# Side-chain swaps in a nanobody designed against a Gallaecimonas β-lactamase inhibitor

## Sequences and site

Target, the β-lactamase inhibitor (BLIP) from Gallaecimonas, or possibly one domain of it: MKRWILPFALMAALAGCSKVTLENYDKLSVGMKKADVEALLGKADSCGDAVLKAQSCQWKSGDKTITVQFLGDTVAVYSRAGF

Starting nanobody (VHH): QVQLQESGGGLVQAGGSLRLSCAASGTSSVPFAMGWYRQAPGKERELVAGIRNSGTATYADSVKSRFTISRDNAKNTVYLQMNSLKPEDTAVYYCAAVLLNGGPTPYWGQGTQVTVSS

This is the structural model for those sequences.
């Protein structure tokens, strides 16, 4: 019984160790390819529909959010909240 | 809060013309792109025309040569001149705006009905 609690707690801790960090946020730049953003931050937690060739995607960890607005496949604007 | 207000919809006979307008309020920023989508009953919403803040315009093939999109950046307003209207142009027309502000996008208007009678 007690041995199984440790594996679940460890898995929850690993799930909490995301790439949504200030260090990675500071590596974002305008013009960056979407694939390179996903290499840095992981797959987006959500993306809206593309409208007029713009798409907004979010990466979340707890209260932290990174939002990236793409034009086509490149970063146009990015922002953070909860850091 | 950003709001989009459409106007200019209505009932018109086939072959007629309408001019749609959409003004963005609640922002001092010039939207990067504005445009029009439409949705007819039982169909998916489709792009009609879009225009960048640079003035570069894009059109759906079904409306090329009949519709002209333009914008006035000082008024944050986009216009759709619709000429030679056909019954198949009947739809609710939605204004869309893209603001590159790091937040959610796009912004949508509430829609304006265009009805083209034969």
């Amino acid at each position: 019984m007690k041995r199984w609690i440790l594996p679940f707690a460890l898995m929850a801790a690993l799930a909490g160790c995301s790439k949504v960090t200030l260090e990675n946020y500071d590596k974002l730049s305008v013009g960056m390819k979407k694939a390179d953003v996903e290499a840095l931050l992981g797959k987006a937690d959500s993306c809206g529909d593309a409208v007029l060739k713009a798409q907004s995607c979010q990466w979340k960890s707890g209260d932290k959010t990174i939002t990236v607005q793409f034009l086509g496949d490149t970063v146009a604007v990015y922002s953070r909240a909860g850091f | 809060q950003v709001q989009l207000q459409e106007s200019g919809g209505g009932l018109v006979q086939a072959g007629g013309s309408l001019r749609l307008s959409c003004a963005a309020s609640g922002t001092s920023s010039v939207p990067f792109a504005m445009g029009w989508y439409r949705q007819a009953p039982g169909k998916e919403r489709e792009l009609v025309a879009g225009i960048r803040n640079s003035g570069t315009a894009t059109y759906a093939d079904s409306v090329k040569s009949r519709f002209t999109i333009s914008r006035d950046n000082a008024k944050n307003t986009v216009y759709l001149q619709m000429n030679s209207l056909k019954p198949e142009d009947t739809a609710v027309y939605y204004c869309a705006a893209v603001l590159l502000n790091g937040g959610p996008t796009p912004y949508w208007g509430q829609g304006t009905q265009v009805t083209v009678s034969s």

Residues were numbered sequentially along each chain, without an antibody numbering scheme. All structures and binding outcomes described here came from computational prediction, and none was measured.

The site on the target comprised strand residues A54, Q55, S56, Q69, L71, A76 and V77, and loop residues D49 through K53 and G72. In the starting model, binder A33, Y37, V98, P106 and W108 gathered around target V51 and L52. Binder F32 and L100 lay against target L71, and the CDR3 backbone formed hydrogen bonds with target Q69 and S79.

## The CDR loops facing the target's strands

The first variant, F32M/L100F/T105P, was predicted to destabilize the complex severely. Binder F32 in CDR1 had rested on target L71, while in CDR3, L100 had met target L71 and A76, and T105 had met target Q69. The variant could not be placed reliably. A bulkier side chain at 100 or a proline restricting CDR3 may have disturbed the fit, but the swaps could not be judged separately. The starting design was retained.

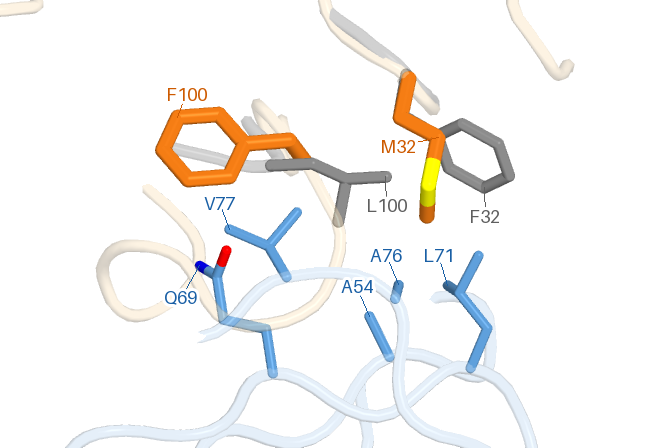
L100F and F32M, laid onto the earlier pose near target Q69, L71 and A76, with old side chains gray, new ones orange and target residues blue. These views use one predicted model apiece and draw its polar contacts as dashes; the text goes by what most predictions agree on, which may be fewer bonds.

T105D/P106L, in CDR3, was also predicted to be highly damaging and was discarded. Binder T105 and P106 had lain against target Q69 and V51, respectively, and no dependable pose emerged without them. Adding a charge while removing a rigid proline may have unsettled this end of the loop.

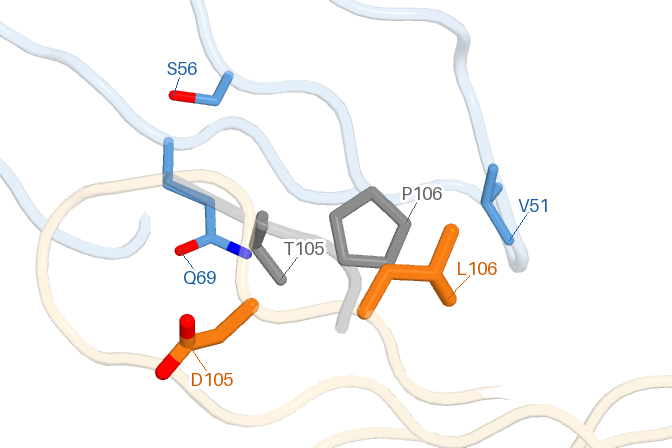
P106L and T105D near target V51, S56 and Q69.

The single swap F32V was predicted to be tolerated, with no clear change. The smaller valine only grazed target L71. Binder L100 gained contact with target Q69, while the backbones of binder G102 and G103 lost hydrogen bonds to target S79 and Q69, respectively. The aromatic ring at 32 therefore seemed dispensable, although the starting design remained the best so far.

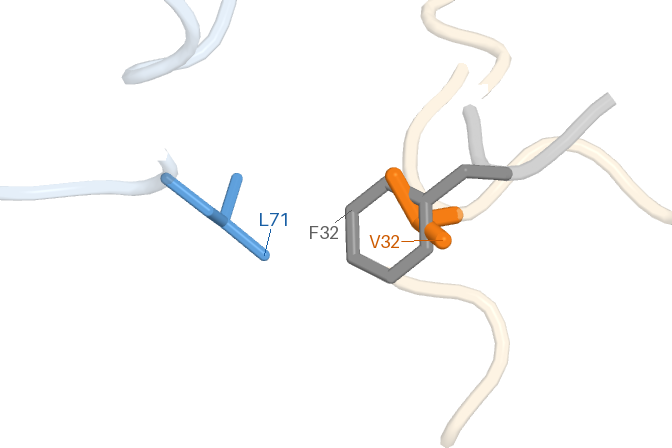
F32V beside target L71.

For F32L/S54G/T58N, the prediction was a less stable complex, and the swaps were dropped. Binder F32 had contacted target L71, whereas S54 and T58 in CDR2 had no consistent partner. The variant's pose was uncertain. Since valine had been tolerated at 32, the CDR2 swaps may have contributed, perhaps through the added flexibility of glycine.

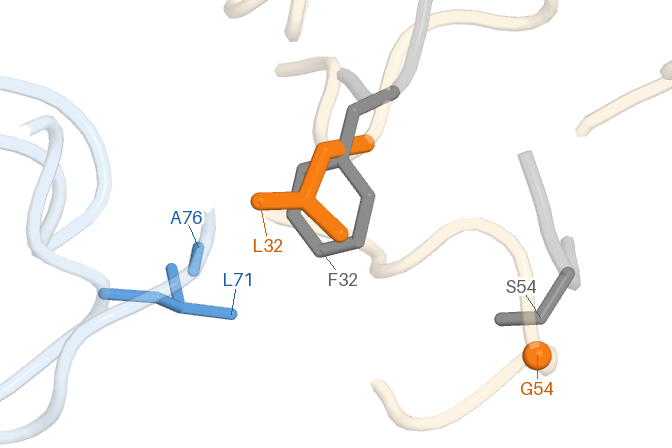
F32L and S54G, shown with target L71 and A76.

## CDR2, CDR3 and the rim of the interface

T58D/P104F was predicted to stabilize the complex and became the best design so far. Neither original residue had engaged the target steadily. In CDR2, D58 now lay against target K53 and formed a salt bridge with it. In CDR3, F104 covered target A54, Q55 and Q69, and its backbone hydrogen-bonded to Q69.

The surrounding contacts shifted as well. Binder R52 reached target L71, A96 reached target L52, and V98 replaced Y37 against target V51, while binder L99 and N101 lost their backbone hydrogen bonds to target Q69. Both charge pairing and greater coverage of the strands plausibly helped, though neither swap was tested alone.

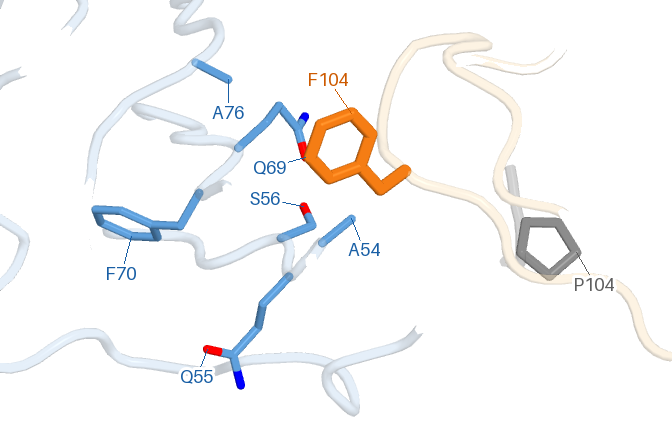
P104F near target A54, Q55, S56 and Q69, with the old binder laid onto the new pose.

Built on that design, A33V/L100I/N101E was predicted to be advantageous and was carried forward. In CDR1, V33 kept the contact that alanine had made with target L52, offering it more nonpolar surface. In CDR3, I100 only brushed target Q69 and V77, as leucine had by then, and position 101 stayed clear of the target.

Binder framework residue L47 gained contacts with target L52 and K53, and binder F32 reached target A76. Binder D58 lost its packing on target K53, and V98 its packing on target L52. A better fit around that leucine was one possible reason for the predicted gain.

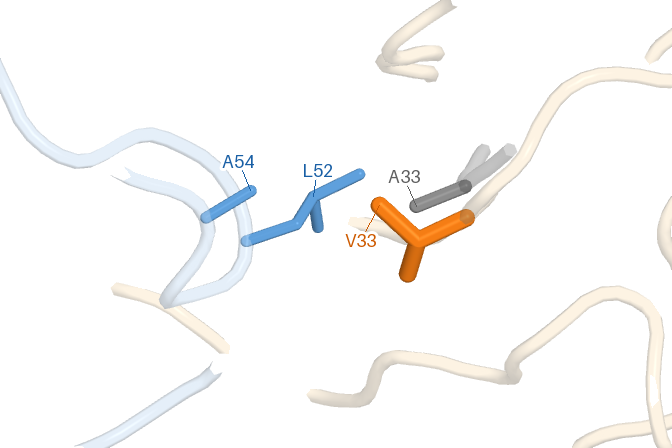
A33V beside target L52 and A54.

S29F/F32R/A57P was predicted to stabilize the complex further, and it became the new reference. Binder R32 kept the contact with target L71, presumably through the nonpolar stretch of its side chain, but lost target A76. Positions 29 in CDR1 and 57 in CDR2 had no steady contact before or after. Binder D58 packed against target K53 again, while L47 left target L52. Proline may have stiffened CDR2 next to D58, but the contacts did not clearly explain the improvement.

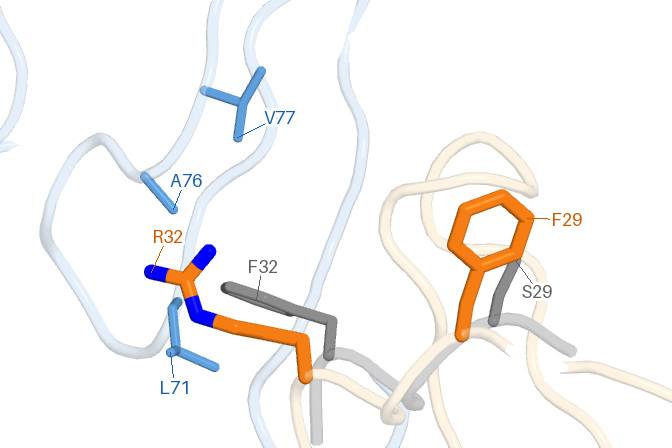
F32R and S29F, shown with target L71, A76 and V77.

I100V left the predicted stability essentially unchanged. Valine lay against target V77 just as isoleucine had, suggesting that either branched aliphatic side chain suited this nonpolar neighbor. The best design so far kept I100.

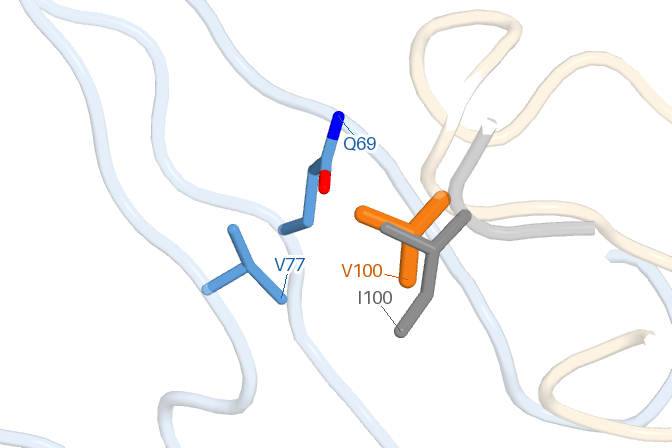
I100V near target Q69 and V77.

A large destabilization was predicted for R32K/D58Y/I100K, which was set aside. The original binder residues had contacted target L71, K53 and V77, respectively, and the variant had no trustworthy pose. Tyrosine removed the negative charge that paired with target K53, and lysine at 100 brought a charge to a nonpolar patch. Either could have been costly.

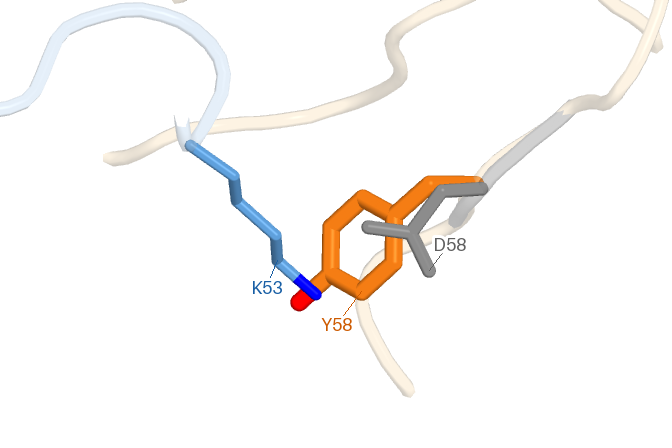
D58Y, laid onto the earlier pose beside target K53.

L99Q, in CDR3, was predicted to be advantageous and was adopted. Neither leucine nor glutamine touched the target consistently. However, binder L47 and V98 regained target L52, V98 left target A54, and binder I100 packed against target Q69. The benefit of this single swap thus appeared indirect, perhaps because a polar residue suited the position and let the loop settle differently.

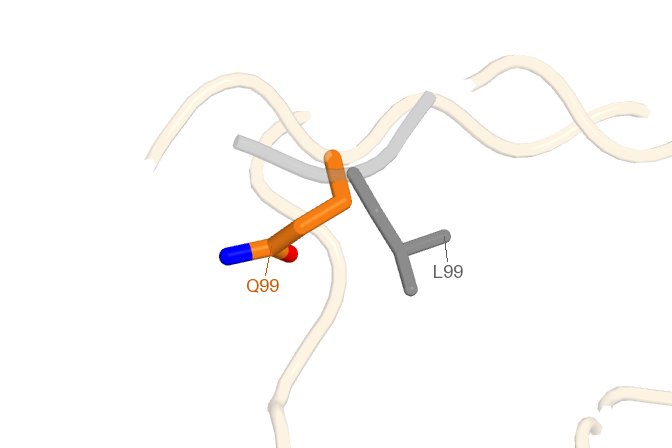
L99Q, with no target residue close enough to be drawn.

## The surface facing target V51 and L52

G35S/G50L/D58Q was predicted to be very damaging and was not kept. Binder G35 in CDR1 and G50 in CDR2 had been in marginal contact with target L52, and D58 had paired with target K53. No reliable pose was obtained. The new side chains may have crowded the space that the glycines left for the target's leucine, and neutral glutamine could not preserve the salt bridge.

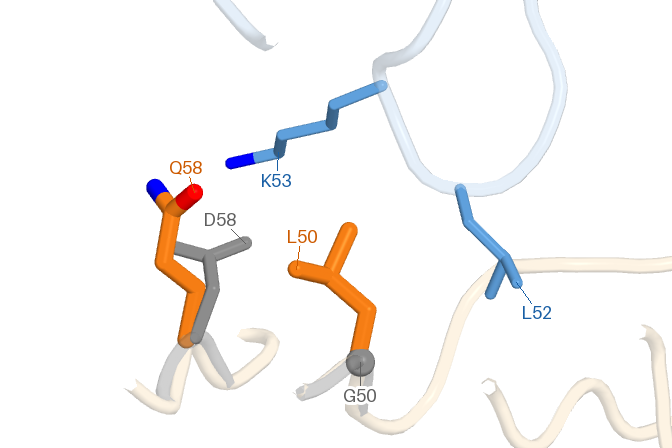
D58Q and G50L, laid onto the earlier pose near target L52 and K53.

On its own, V98P was predicted to destabilize the complex strongly, so valine stayed. This CDR3 residue had packed against target V51 and L52, whereas proline met target A54 instead. Binder R32 and I100 lost target L71, and binder L47 lost target K53. New contacts, from binder F104 to target G48 and Q58 and from the binder Q99 backbone to target Q69, did not compensate. Proline probably reshaped CDR3 as well as removing a well-placed nonpolar side chain.

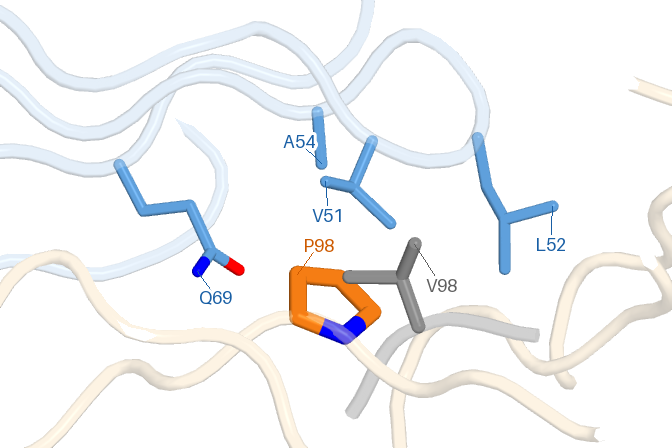
V98P among target V51, L52, A54 and Q69.

The prediction for R52T/A96L was likewise a large loss of stability, and the variant was rejected. In CDR2, the shorter T52 hardly reached target L71, on which arginine had rested. At the base of CDR3, L96 still contacted target L52, but binder F104 replaced framework W108 against target V51. Lost reach at 52 or crowding at 96 could each have been responsible.

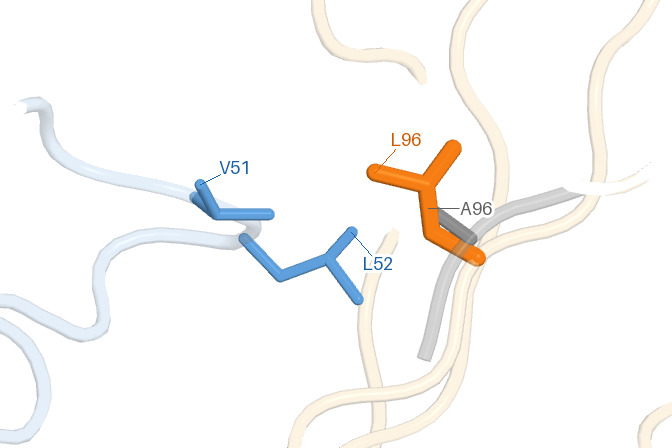
A96L beside target V51 and L52.

## From target Q69 and L71 to K53

R32D/F104V was predicted to be tolerated, leaving the best design so far in place. Binder D32 lost the contact with target L71. Binder V104 retained target A54, Q55 and S56 but lacked phenylalanine's contact with target Q69, and V98 lost target L52. Unless the swaps offset each other, neither a positive charge at 32 nor an aromatic ring at 104 was essential.

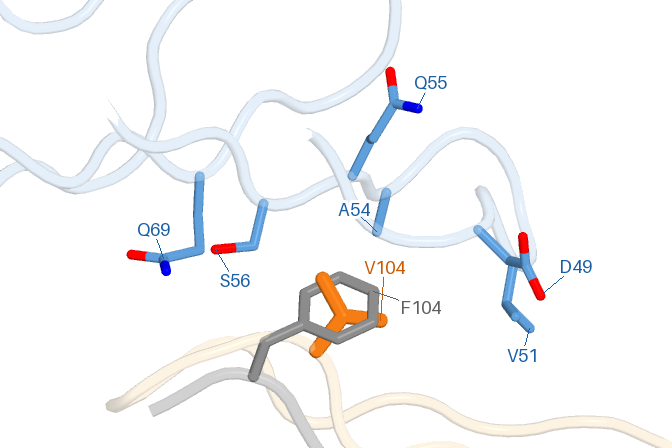
F104V near target A54, Q55, S56 and Q69.

R32Y/V33W/I100W was predicted to be severely damaging and was dropped. Binder R32 had rested on target L71, and V33 on target L52. Binder I100 had contacted target Q69, L71 and V77, with a backbone hydrogen bond to Q69. The variant's placement was unresolved. Because phenylalanine had been accommodated at 32, the bulky tryptophans seemed the likelier cause.

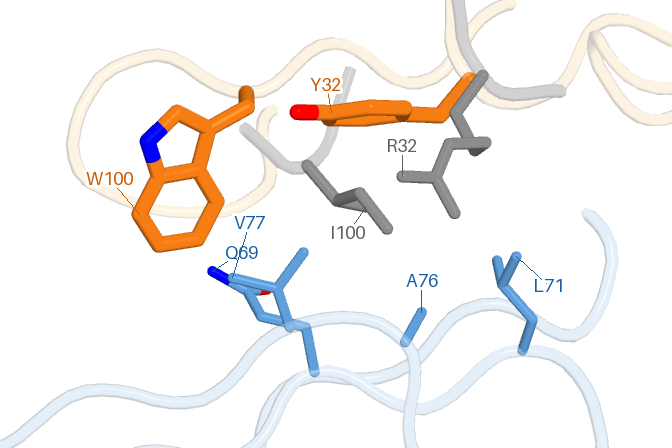
I100W and R32Y, laid onto the earlier pose near target Q69, L71, A76 and V77.

M34L/G50R was predicted to destabilize the complex and was not adopted. In CDR1, L34 skimmed target L52 much as methionine had. Binder R50 packed against target L52 and K53, going well beyond glycine's slight contact, but binder D58 lost its packing on K53. The arginine may have crowded the aspartate and placed a positive charge too near the target's lysine.

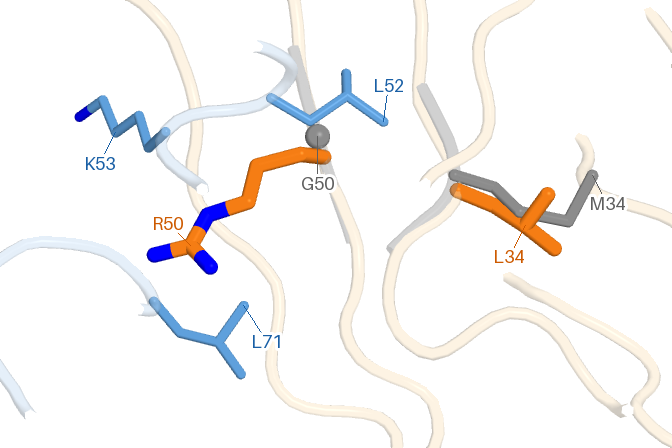
G50R and M34L, shown with target L52, K53 and L71.

## The resulting complex

The best design overall carried S29F/F32R/A33V/A57P/T58D/L99Q/L100I/N101E/P104F. Its interface was modelled with confidence, and its predicted binding was far better than that of the starting design.

Final sequence: QVQLQESGGGLVQAGGSLRLSCAASGTSFVPRVMGWYRQAPGKERELVAGIRNSGTPDYADSVKSRFTISRDNAKNTVYLQMNSLKPEDTAVYYCAAVQIEGGFTPYWGQGTQVTVSS

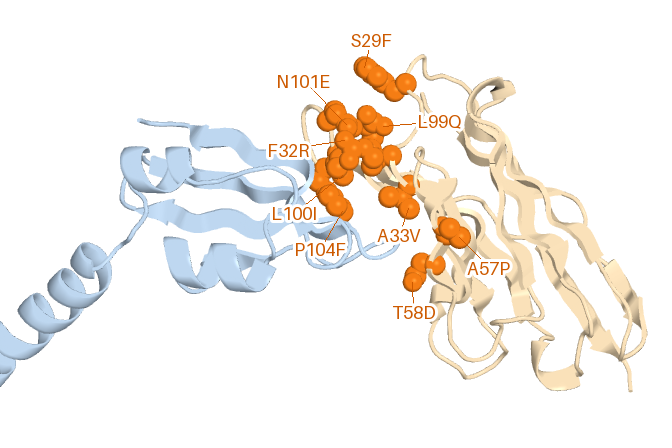
The whole final complex, with the target pale blue, the binder pale orange and side chains that differ from the start as orange spheres.

## What the predictions favored

The predictions favored a close-fitting, mostly nonpolar surface around target V51 and L52. Binder V33, Y37, L47, A96, V98, P106 and W108 supplied it, with Y37 also hydrogen-bonding to the target L52 backbone. Valine at 98 had the most direct support, since proline there was strongly damaging by itself.

Beside this core, the models favored an acidic residue at binder position 58, paired with target K53. Every variant that removed it was predicted to be much worse, although each carried other swaps. On the strands, isoleucine or valine at 100 suited target V77, and phenylalanine or valine at 104 covered target A54 through S56. The final design also bonded to target Q69 through the CDR3 backbone and contacted target L71 with R32, R52 and I100. Position 32 appeared permissive, and glutamine was preferred to leucine at 99.

Besides proline at 98, the predictions argued against several changes seen only in combination: larger residues at binder positions 35, 50 and 96, tryptophan at 33, aromatic or charged residues at 100, a shorter side chain at 52, and replacement of T105 or P106.